Reading an antibody interface on a lantibiotic immunity protein

The starting design is an antibody Fv modelled against a NisI/SpaI family lantibiotic immunity lipoprotein from Bacillaceae, possibly just one domain of it. Nothing here has been measured: all structures and effects on binding come from computation.

Target: MKIDRKLPKYELNKDNLQEIYYQGRTYMIQASKVDRHQLNKPIGKVAETITIDEHHQILSKKELRKIEVIPDQTDEKRTHLNFGWVYSIKDVNPDEEVAVTVNHQFLIAKRK

Starting design: VH: QVQLQESGAEVMKPGASVKISCKATGYSITDEQVEWMKQRPGGGLEYIGEILFVLRLAYYNEKFKGKATFTADTSSNTAYMQLSSLTSEDSAVYYCARFDPDPDYWGQGTTLTVSS VL: DIELTQSPATLSVTPGDSVSLSCRASQSVSESLHWYQQKSHEPPRLLIKYIDTLSSGIPSRFSGSGSGTDFTLSINSVETEDFGMYFCGQQLLTPYTFGGGTKLEIK

Here is the predicted structure of the unmutated complex.
């Protein structure tokens, strides 16, 4: 999508993956989600990929390049979290709540 | 295809704890939230909360904070809800559900009776 | 919390009648309003999603309408299998909430 290159960046707190920041506002990602039917057009982006190992430890991109991974059943315990677009929600004030794409889901993020 | 199977009915004494299970088939519980609801006899539905295991995130309705605790066993594809310090007010049918893509995936319900 | 108020509490009808059930939200729920049917000792069954879209396998005599805060479930020519409880539920904002229900019973 051409407009995505120009969208404002919401910063992900890599020490607490629930937190994103934009212009002094902190939003906390929730377990709850909103369906795509309730979303307006994108208003921003996080655009981060985070890899979590089987012990729920965050792997840096540098650590991933250093680790030689032999394919086996234990490799299937790695989880990739793709943080994508930020959307306003129909009839919801985006200064208070937004939706954040995490993998294929749209999670509610509430202002702290 | 998608199916949620809950544990059987429970009769408990006040002050005890109970753990209700919700086994999913047809999808992985790490992919979608699991929602939990309470329905008292003759009453409406109350949303207890939900859990997204991939991010270790849980939302608890304020009315159930301290009462309900969500856990999961991803190897058995089973979600759990523990209810603590049971009282007669906890007597109800409890449902697990998956509200995505549509809120049409409900467990059969677990009847909990707390009698003094 | 978003309150959903259903009316009437009980609706007594004869099979063949057409009925409308009301659901009002304390604030806009946008399009995230669903209707459920529940028969005794069964889990809720999704009838209508997103105001007006029939769930799979639901007869066309059921329909939904409304917007924002005011919603209606209509049953055209009630059949004997339709008697039971009907709930609206919103899934826009947590905590998700449900109406108190309308009991549809035989007159």
């Amino acid at each position: 999508m051409k407009i995505d290159r120009k969208l404002p960046k919401y910063e992900l707190n890599k020490d607490n993956l629930q937190e994103i920041y934009y212009q002094g506002r902190t939003y906390m990602i929730q377990a709850s989600k909103v369906d795509r039917h309730q979303l307006n057009k994108p208003i921003g982006k996080v655009a981060e990929t985070i890899t979590i190992d089987e012990h729920h430890q965050i792997l840096s991109k540098k650590e991933l390049r250093k680790i030689e991974v032999i394919p086996d059943q234990t490799d299937e315990k790695r989880t990739h979290l793709n943080f994508g677009w930020v959307y306003s929600i129909k009839d919801v004030n985006p200064d208070e709540e937004v939706a954040v794409t995490v993998n294929h889901q749209f999670l509610i993020a509430k202002r702290k | 295809q998608v199916q949620l199977q809950e544990s059987g009915a429970e009769v408990m004494k006040p002050g005890a704890s109970v753990k209700i299970s919700c086994k999913a088939t047809g999808y992985s519980i790490t992919d979608e939230q699991v929602e939990w609801m309470k329905q008292r006899p003759g009453g409406g539905l109350e949303y207890i909360g939900e859990i997204l295991f991939v991010l270790r995130l849980a939302y608890y309705n304020e009315k159930f904070k301290g009462k309900a605790t969500f856990t999961a066993d991803t190897s058995s594809n089973t979600a759990y809800m523990q209810l603590s310090s049971l009282t007669s007010e906890d007597s109800a049918v409890y449902y697990c559900a998956r509200f995505d893509p549509d809120p049409d995936y409900w467990g059969q319900g677990t009847t909990l009776t707390v009698s003094s | 919390d978003i309150e959903l108020t259903q009316s009437p509490a009980t609706l007594s009808v004869t099979p063949g009648d057409s009925v409308s059930l009301s659901c009002r939200a304390s604030q806009s729920v946008s399009e995230s309003l669903h209707w459920y049917q529940q028969k005794s000792h069964e889990p809720p069954r999704l009838l209508i999603k997103y105001i007006d879209t029939l769930s799979s396998g639901i007869p066309s005599r059921f329909s939904g309408s409304g917007s924002g805060t005011d919603f209606t479930l209509s049953i055209n020519s009630v059949e004997t299998e339709d008697f039971g409880m009907y709930f609206c539920g919103q899934q826009l904002l947590t905590p998700y909430t449900f109406g108190g229900g309308t009991k549809l019973e035989i007159k």

The prefixes H: and L: mark the antibody's heavy and light chains, each numbered sequentially; unprefixed residues belong to the target. CDR-H2 lays leucines against I29, A31, L81 and L107. H:E32 and H:D100 form salt bridges with K33, while the light chain reaches D35, Q38, K90, D91 and K110. This design is the current lead until another beats it.

What does H:E32N + H:R56G + L:S28L + L:S30Q do? H:E32 pairs with K33 and hydrogen-bonds to H104 and Q105, H:R56 rests on H56, and both serines hydrogen-bond to D91, with L:S30 also reaching Q38.

Prediction: Binding weakens sharply, and no reliable pose emerges. Removing a salt bridge while disturbing several other contacts may be too much at once.

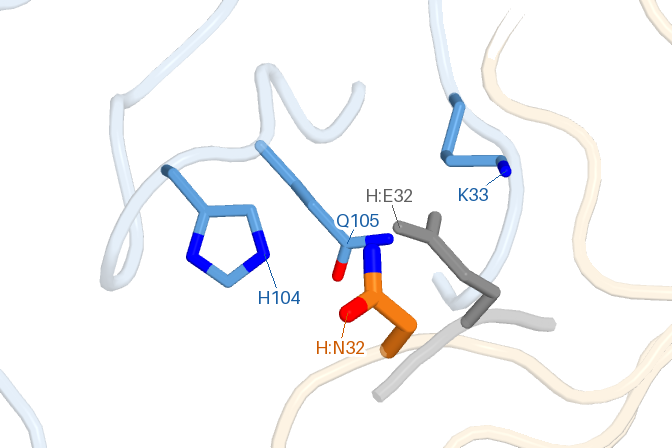
H:E32N beside K33, H104 and Q105, with the old side chain gray, the new one orange and target residues blue. Dashes in these pictures mark polar contacts in a single prediction; the text goes by what most predictions agree on, which may be fewer bonds.

How about H:E50Q + L:E31L? H:E50 lies against A31 and S32, hydrogen-bonding to the S32 backbone. L:E31 pairs with K90, and its backbone bonds to Q38.

Prediction: The effect is strongly negative, leaving the placement uncertain. Leucine cannot form the K90 salt bridge, but either mutation could be responsible.

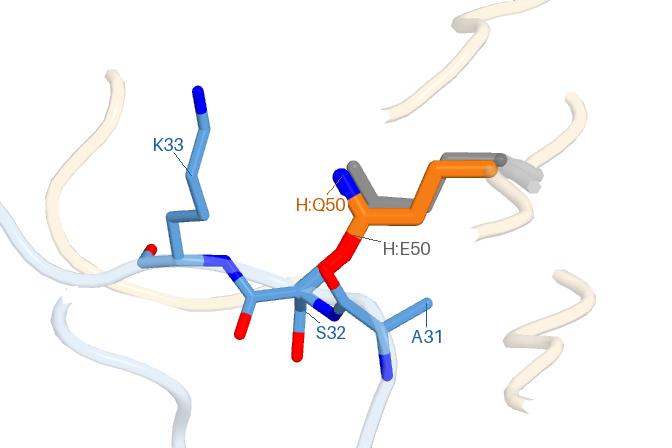
H:E50Q with A31, S32 and K33.

What follows from H:L55Y + H:R56K + L:Y50V + L:Y96V? The heavy-chain residues touch L81 and H56 respectively. L:Y50 hydrogen-bonds to D35, and L:Y96 to the K33 backbone.

Prediction: Affinity falls steeply, with no dependable pose. Valine lacks the hydroxyl and reach of tyrosine, which may contribute.

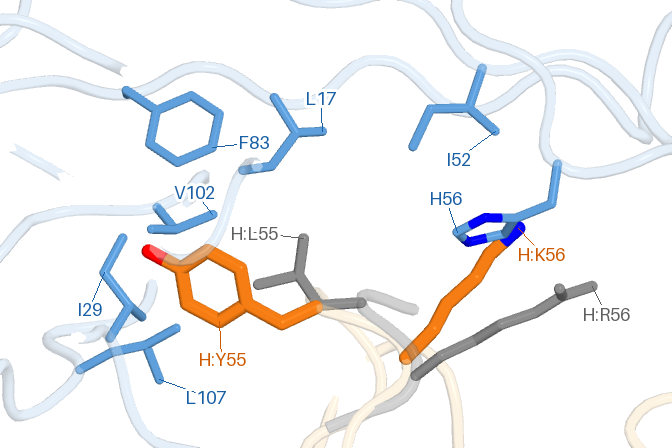
H:L55Y + H:R56K overlaid on the earlier pose, near L17, H56, F83 and V102.

And H:L55F + H:Y59F + L:S30L + L:T94Y? H:L55 contacts L81, and H:Y59 grazes Q30 and A31. L:S30 hydrogen-bonds to Q38 and D91, and L:T94 to K110.

Prediction: Binding is much weaker and the pose unresolved. A ring at H:55 might fit poorly, though this design cannot separate the causes.

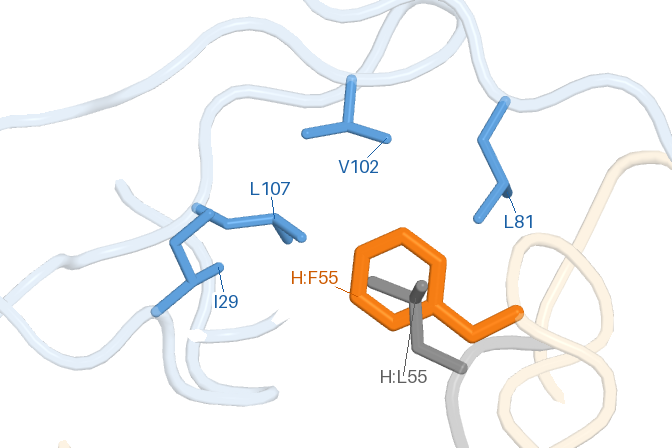
H:L55F with I29, L81, V102 and L107.

What happens with H:D104N + L:T94Y? H:D104, in CDR-H3, has no lasting target contact; L:T94, in CDR-L3, hydrogen-bonds to K110.

Prediction: Affinity rises, and this becomes the current lead. L:Y94 gives up K110 to lie against S32 and K33 and bond to the K33 backbone. L:S32 gains a hydrogen bond to D35, while H:D31 loses one to Q105. The tyrosine's reach plausibly helps, although H:N104, still away from the target, could act indirectly. Evidently L:T94Y did not doom the previous design by itself.

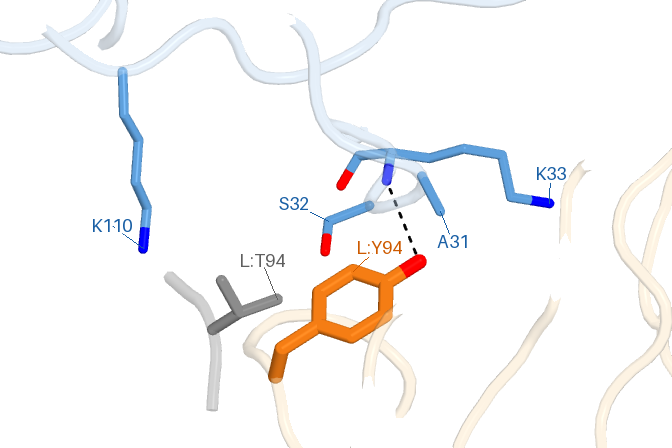
L:T94Y with A31, S32, K33 and K110.

Where does H:E32D + H:Y59P + L:S32F + L:Y50S take us? H:E32 now hydrogen-bonds to Q105 and L:S32 to D35. H:Y59 skims A31 and S32, and L:Y50 skims D35.

Prediction: The effect is heavily negative, without a trustworthy pose. Phenylalanine cannot keep the bond to D35, and proline may distort the CDR-H2 backbone.

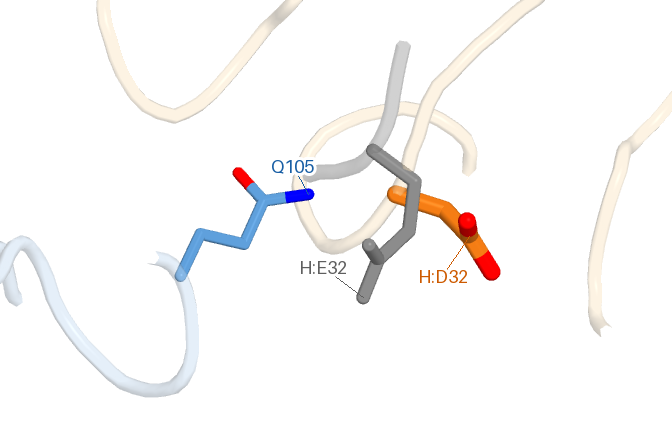
H:E32D overlaid on the earlier pose, beside Q105.

What about H:Q33S + L:S30L? H:Q33 rests on K33 and hydrogen-bonds to Q105 and the A31 backbone. L:S30 only brushes Q38.

Prediction: Binding weakens greatly, and no clear pose forms. Serine is probably too short to span the glutamine's partners, though the leucine may also hurt.

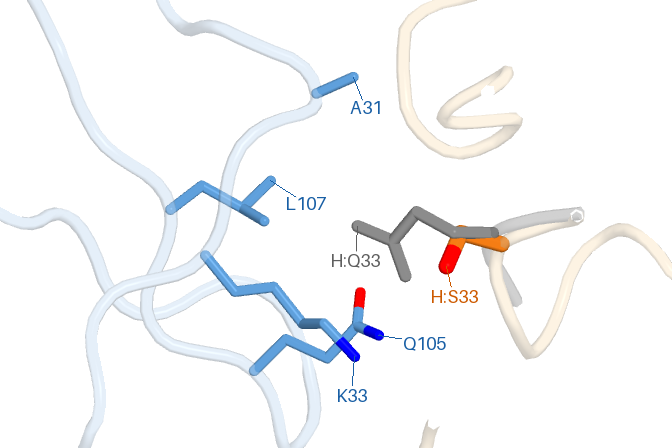
H:Q33S overlaid on the earlier pose, with A31, K33 and Q105.

How does H:L52N + H:F53T + H:L55T + L:Y94T fare? The leucines contact L107 and L81 respectively, H:F53 grazes H56, and L:Y94 covers S32 and K33.

Prediction: Affinity drops far, and the placement is unreliable. Polar side chains likely suit this hydrophobic patch poorly, and the tyrosine's contacts are surrendered too.

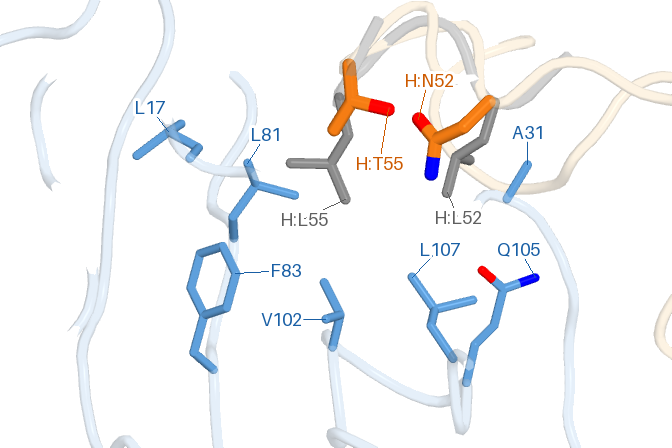
H:L55T + H:L52N overlaid on the earlier pose, near L81, F83, V102 and L107.

What comes of H:Q33S + H:L52F + H:V54G + H:R56V? H:Q33 links A31, K33 and Q105. H:L52 touches L107, H:V54 sits against T79 and L81, and H:R56 hydrogen-bonds to H56.

Prediction: The effect is markedly negative, with no settled pose. H:Q33S has now appeared in two much weaker designs, making it a suspect.

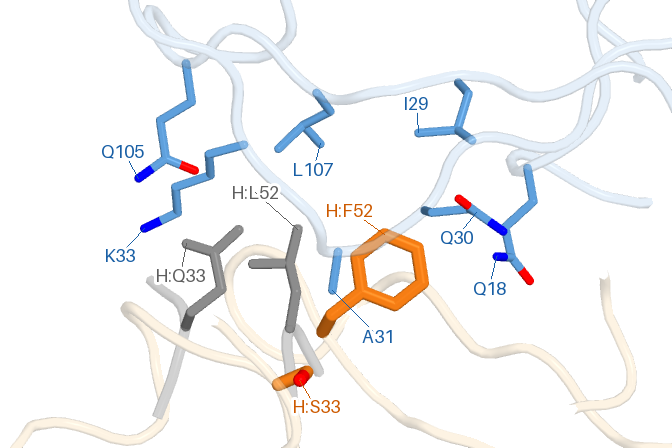
H:L52F + H:Q33S with A31, K33, Q105 and L107.

What does H:S28D + H:Y59K change? H:S28, in CDR-H1, has no stable contact, and H:Y59 is only just within reach of A31 and S32.

Prediction: Binding is far weaker. H:D28 forms a salt bridge with K77 and H:K59 remains marginal, but the antibody shifts and H:V54 leaves T79. A new charge pair does not guarantee a better interface.

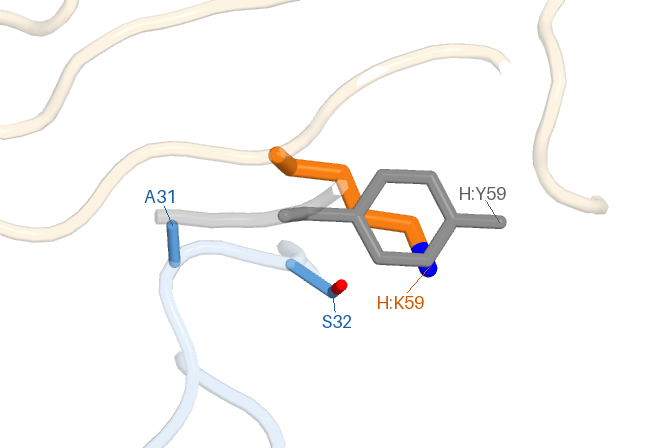
H:Y59K with A31 and S32.

And H:F53H + H:Y59L? Both aromatic residues sit at the fringe, H:F53 near H56 and H:Y59 near A31 and S32.

Prediction: Affinity falls sharply, and the pose is uncertain. Such faint contacts do not explain the loss; these rings may support the shape of CDR-H2.

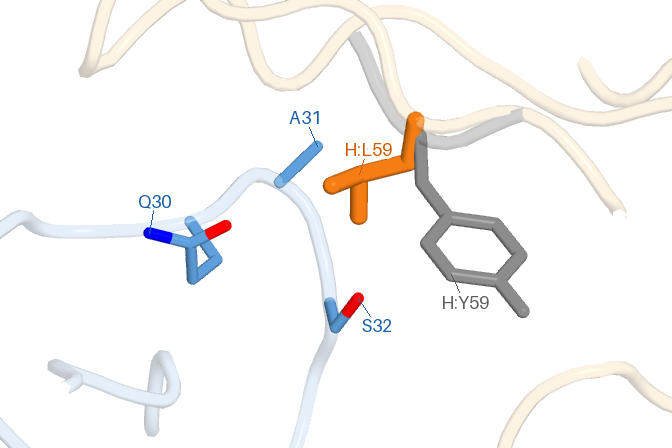
H:Y59L overlaid on the earlier pose, with Q30, A31 and S32.

What happens with H:E32Y + H:L52F + H:V54G + L:E31K? H:E32 bonds to Q105, H:L52 touches L107, H:V54 contacts T79 and L81, and L:E31 grazes H37.

Prediction: Binding strengthens greatly, making this the current lead. H:F52 spreads across L81, V102 and L107, perhaps helped by the room that H:G54 leaves. H:Y32 settles against N103 and L:K31 against H37. CDR-H1 gains hydrogen bonds to D75 and E76, though H:Q33 loses its bond to A31. Fuller hydrophobic packing is a plausible cause, but no mutation is isolated. H:L52F + H:V54G also appeared with H:Q33S + H:R56V, so that earlier loss may stem from those companions.

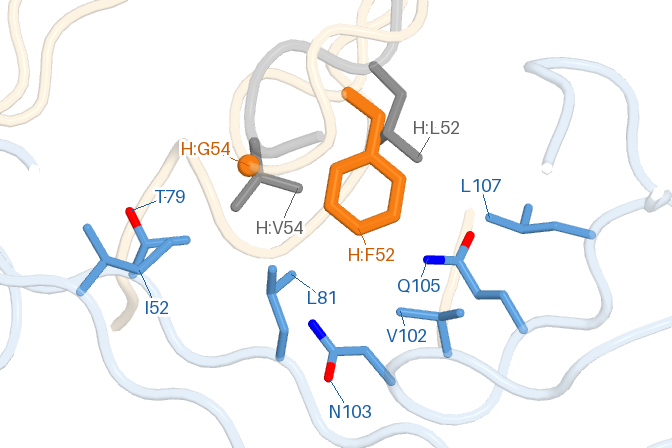
H:L52F + H:V54G with T79, L81, V102 and L107.

How about H:Q33G + H:G54A? H:Q33 hydrogen-bonds to Q105, while H:G54 makes only glancing contact with T79 and L81.

Prediction: The effect is strongly negative. H:A54 meets L81 and H:E35 pairs with K33, but glycine hardly reaches Q105, and CDR-H1 loses its bonds to D75 and E76. Those lost hydrogen bonds appear to outweigh the gains.

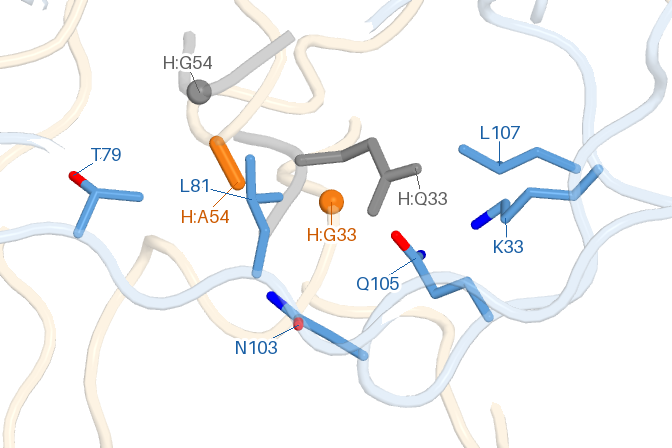
H:G54A + H:Q33G with K33, T79, L81 and Q105.

What follows from H:V34M + L:S30L? H:V34 makes no consistent target contact, and L:S30 lightly touches Q38.

Prediction: Binding weakens substantially, with no convincing pose. The contacts offer little explanation, though every design carrying L:S30L has fared badly.

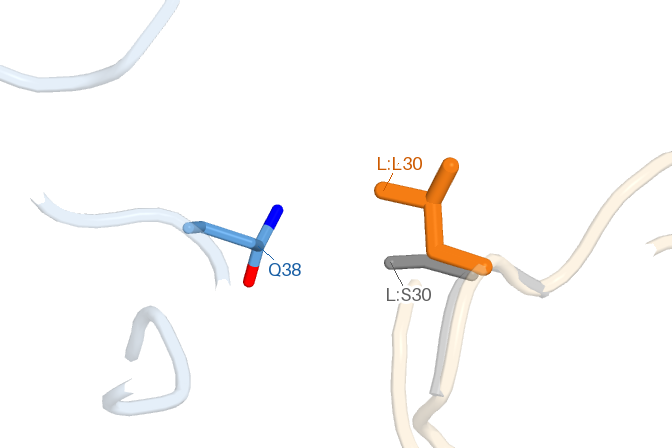
L:S30L overlaid on the earlier pose, beside Q38.

What does H:G26A + L:K31Y + L:L92F + L:Y94R do? The H:G26 backbone bonds to E76, L:K31 rests on H37, and L:L92 skims D35 and Q38. L:Y94 lies against A31 and S32, bonding to both backbones.

Prediction: Affinity falls a long way. H:A26 and L:Y31 preserve the old contacts and L:F92 leans on Q38, but L:R94 holds only S32, and H:T74 leaves E54. Losing the tyrosine's fit against A31 may contribute.

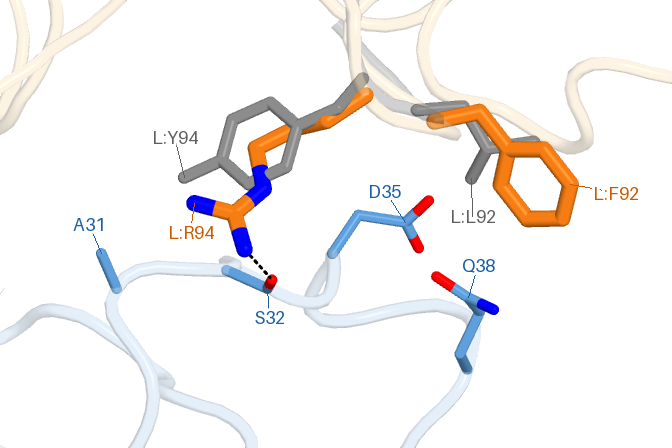
L:Y94R + L:L92F with A31, S32, D35 and Q38.

The best design overall carries H:E32Y + H:L52F + H:V54G + H:D104N + L:E31K + L:T94Y. It is predicted to bind far more strongly than the start, with a confidently modelled interface.

Best design: VH: QVQLQESGAEVMKPGASVKISCKATGYSITDYQVEWMKQRPGGGLEYIGEIFFGLRLAYYNEKFKGKATFTADTSSNTAYMQLSSLTSEDSAVYYCARFDPDPNYWGQGTTLTVSS VL: DIELTQSPATLSVTPGDSVSLSCRASQSVSKSLHWYQQKSHEPPRLLIKYIDTLSSGIPSRFSGSGSGTDFTLSINSVETEDFGMYFCGQQLLYPYTFGGGTKLEIK

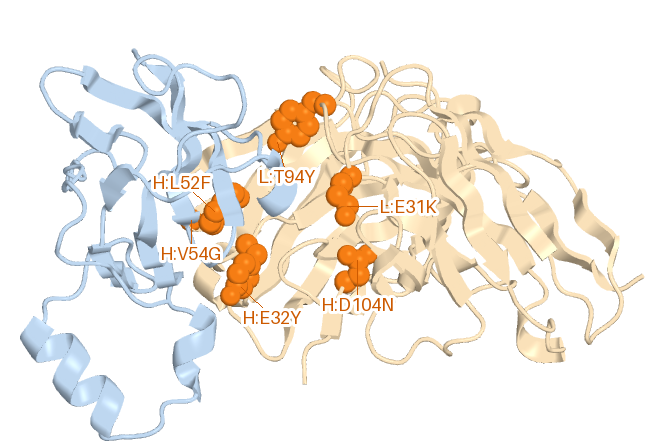
The whole final complex, with the target pale blue, the binder pale orange and side chains that differ from the start as orange spheres.

The predictions favor a hydrophobic CDR-H2: phenylalanine at H:52 over L81, V102 and L107, glycine beside it at H:54, leucine at H:55 against L17, L81, F83 and V102, and leucine at H:57 along Q18 and I29 to A31. Around this core they favor polar partners: H:S28, H:T30 and H:D31 hydrogen-bonding along D75 to H80, H:Q33 reaching Q105, and acidic H:D100 pairing with K33. H:Y32 covers N103. On the light chain, the favored arrangement has tyrosine at L:94 on A31 and S32, L:S32 and L:Y50 at D35, and L:K31 against H37.

The predictions argue against shortening H:Q33, swapping H:L55 for aromatic or polar residues, enlarging L:S30, and replacing H:R56, H:Y59 or L:Y94. Because every mutation came with others, these are recurring patterns rather than isolated effects.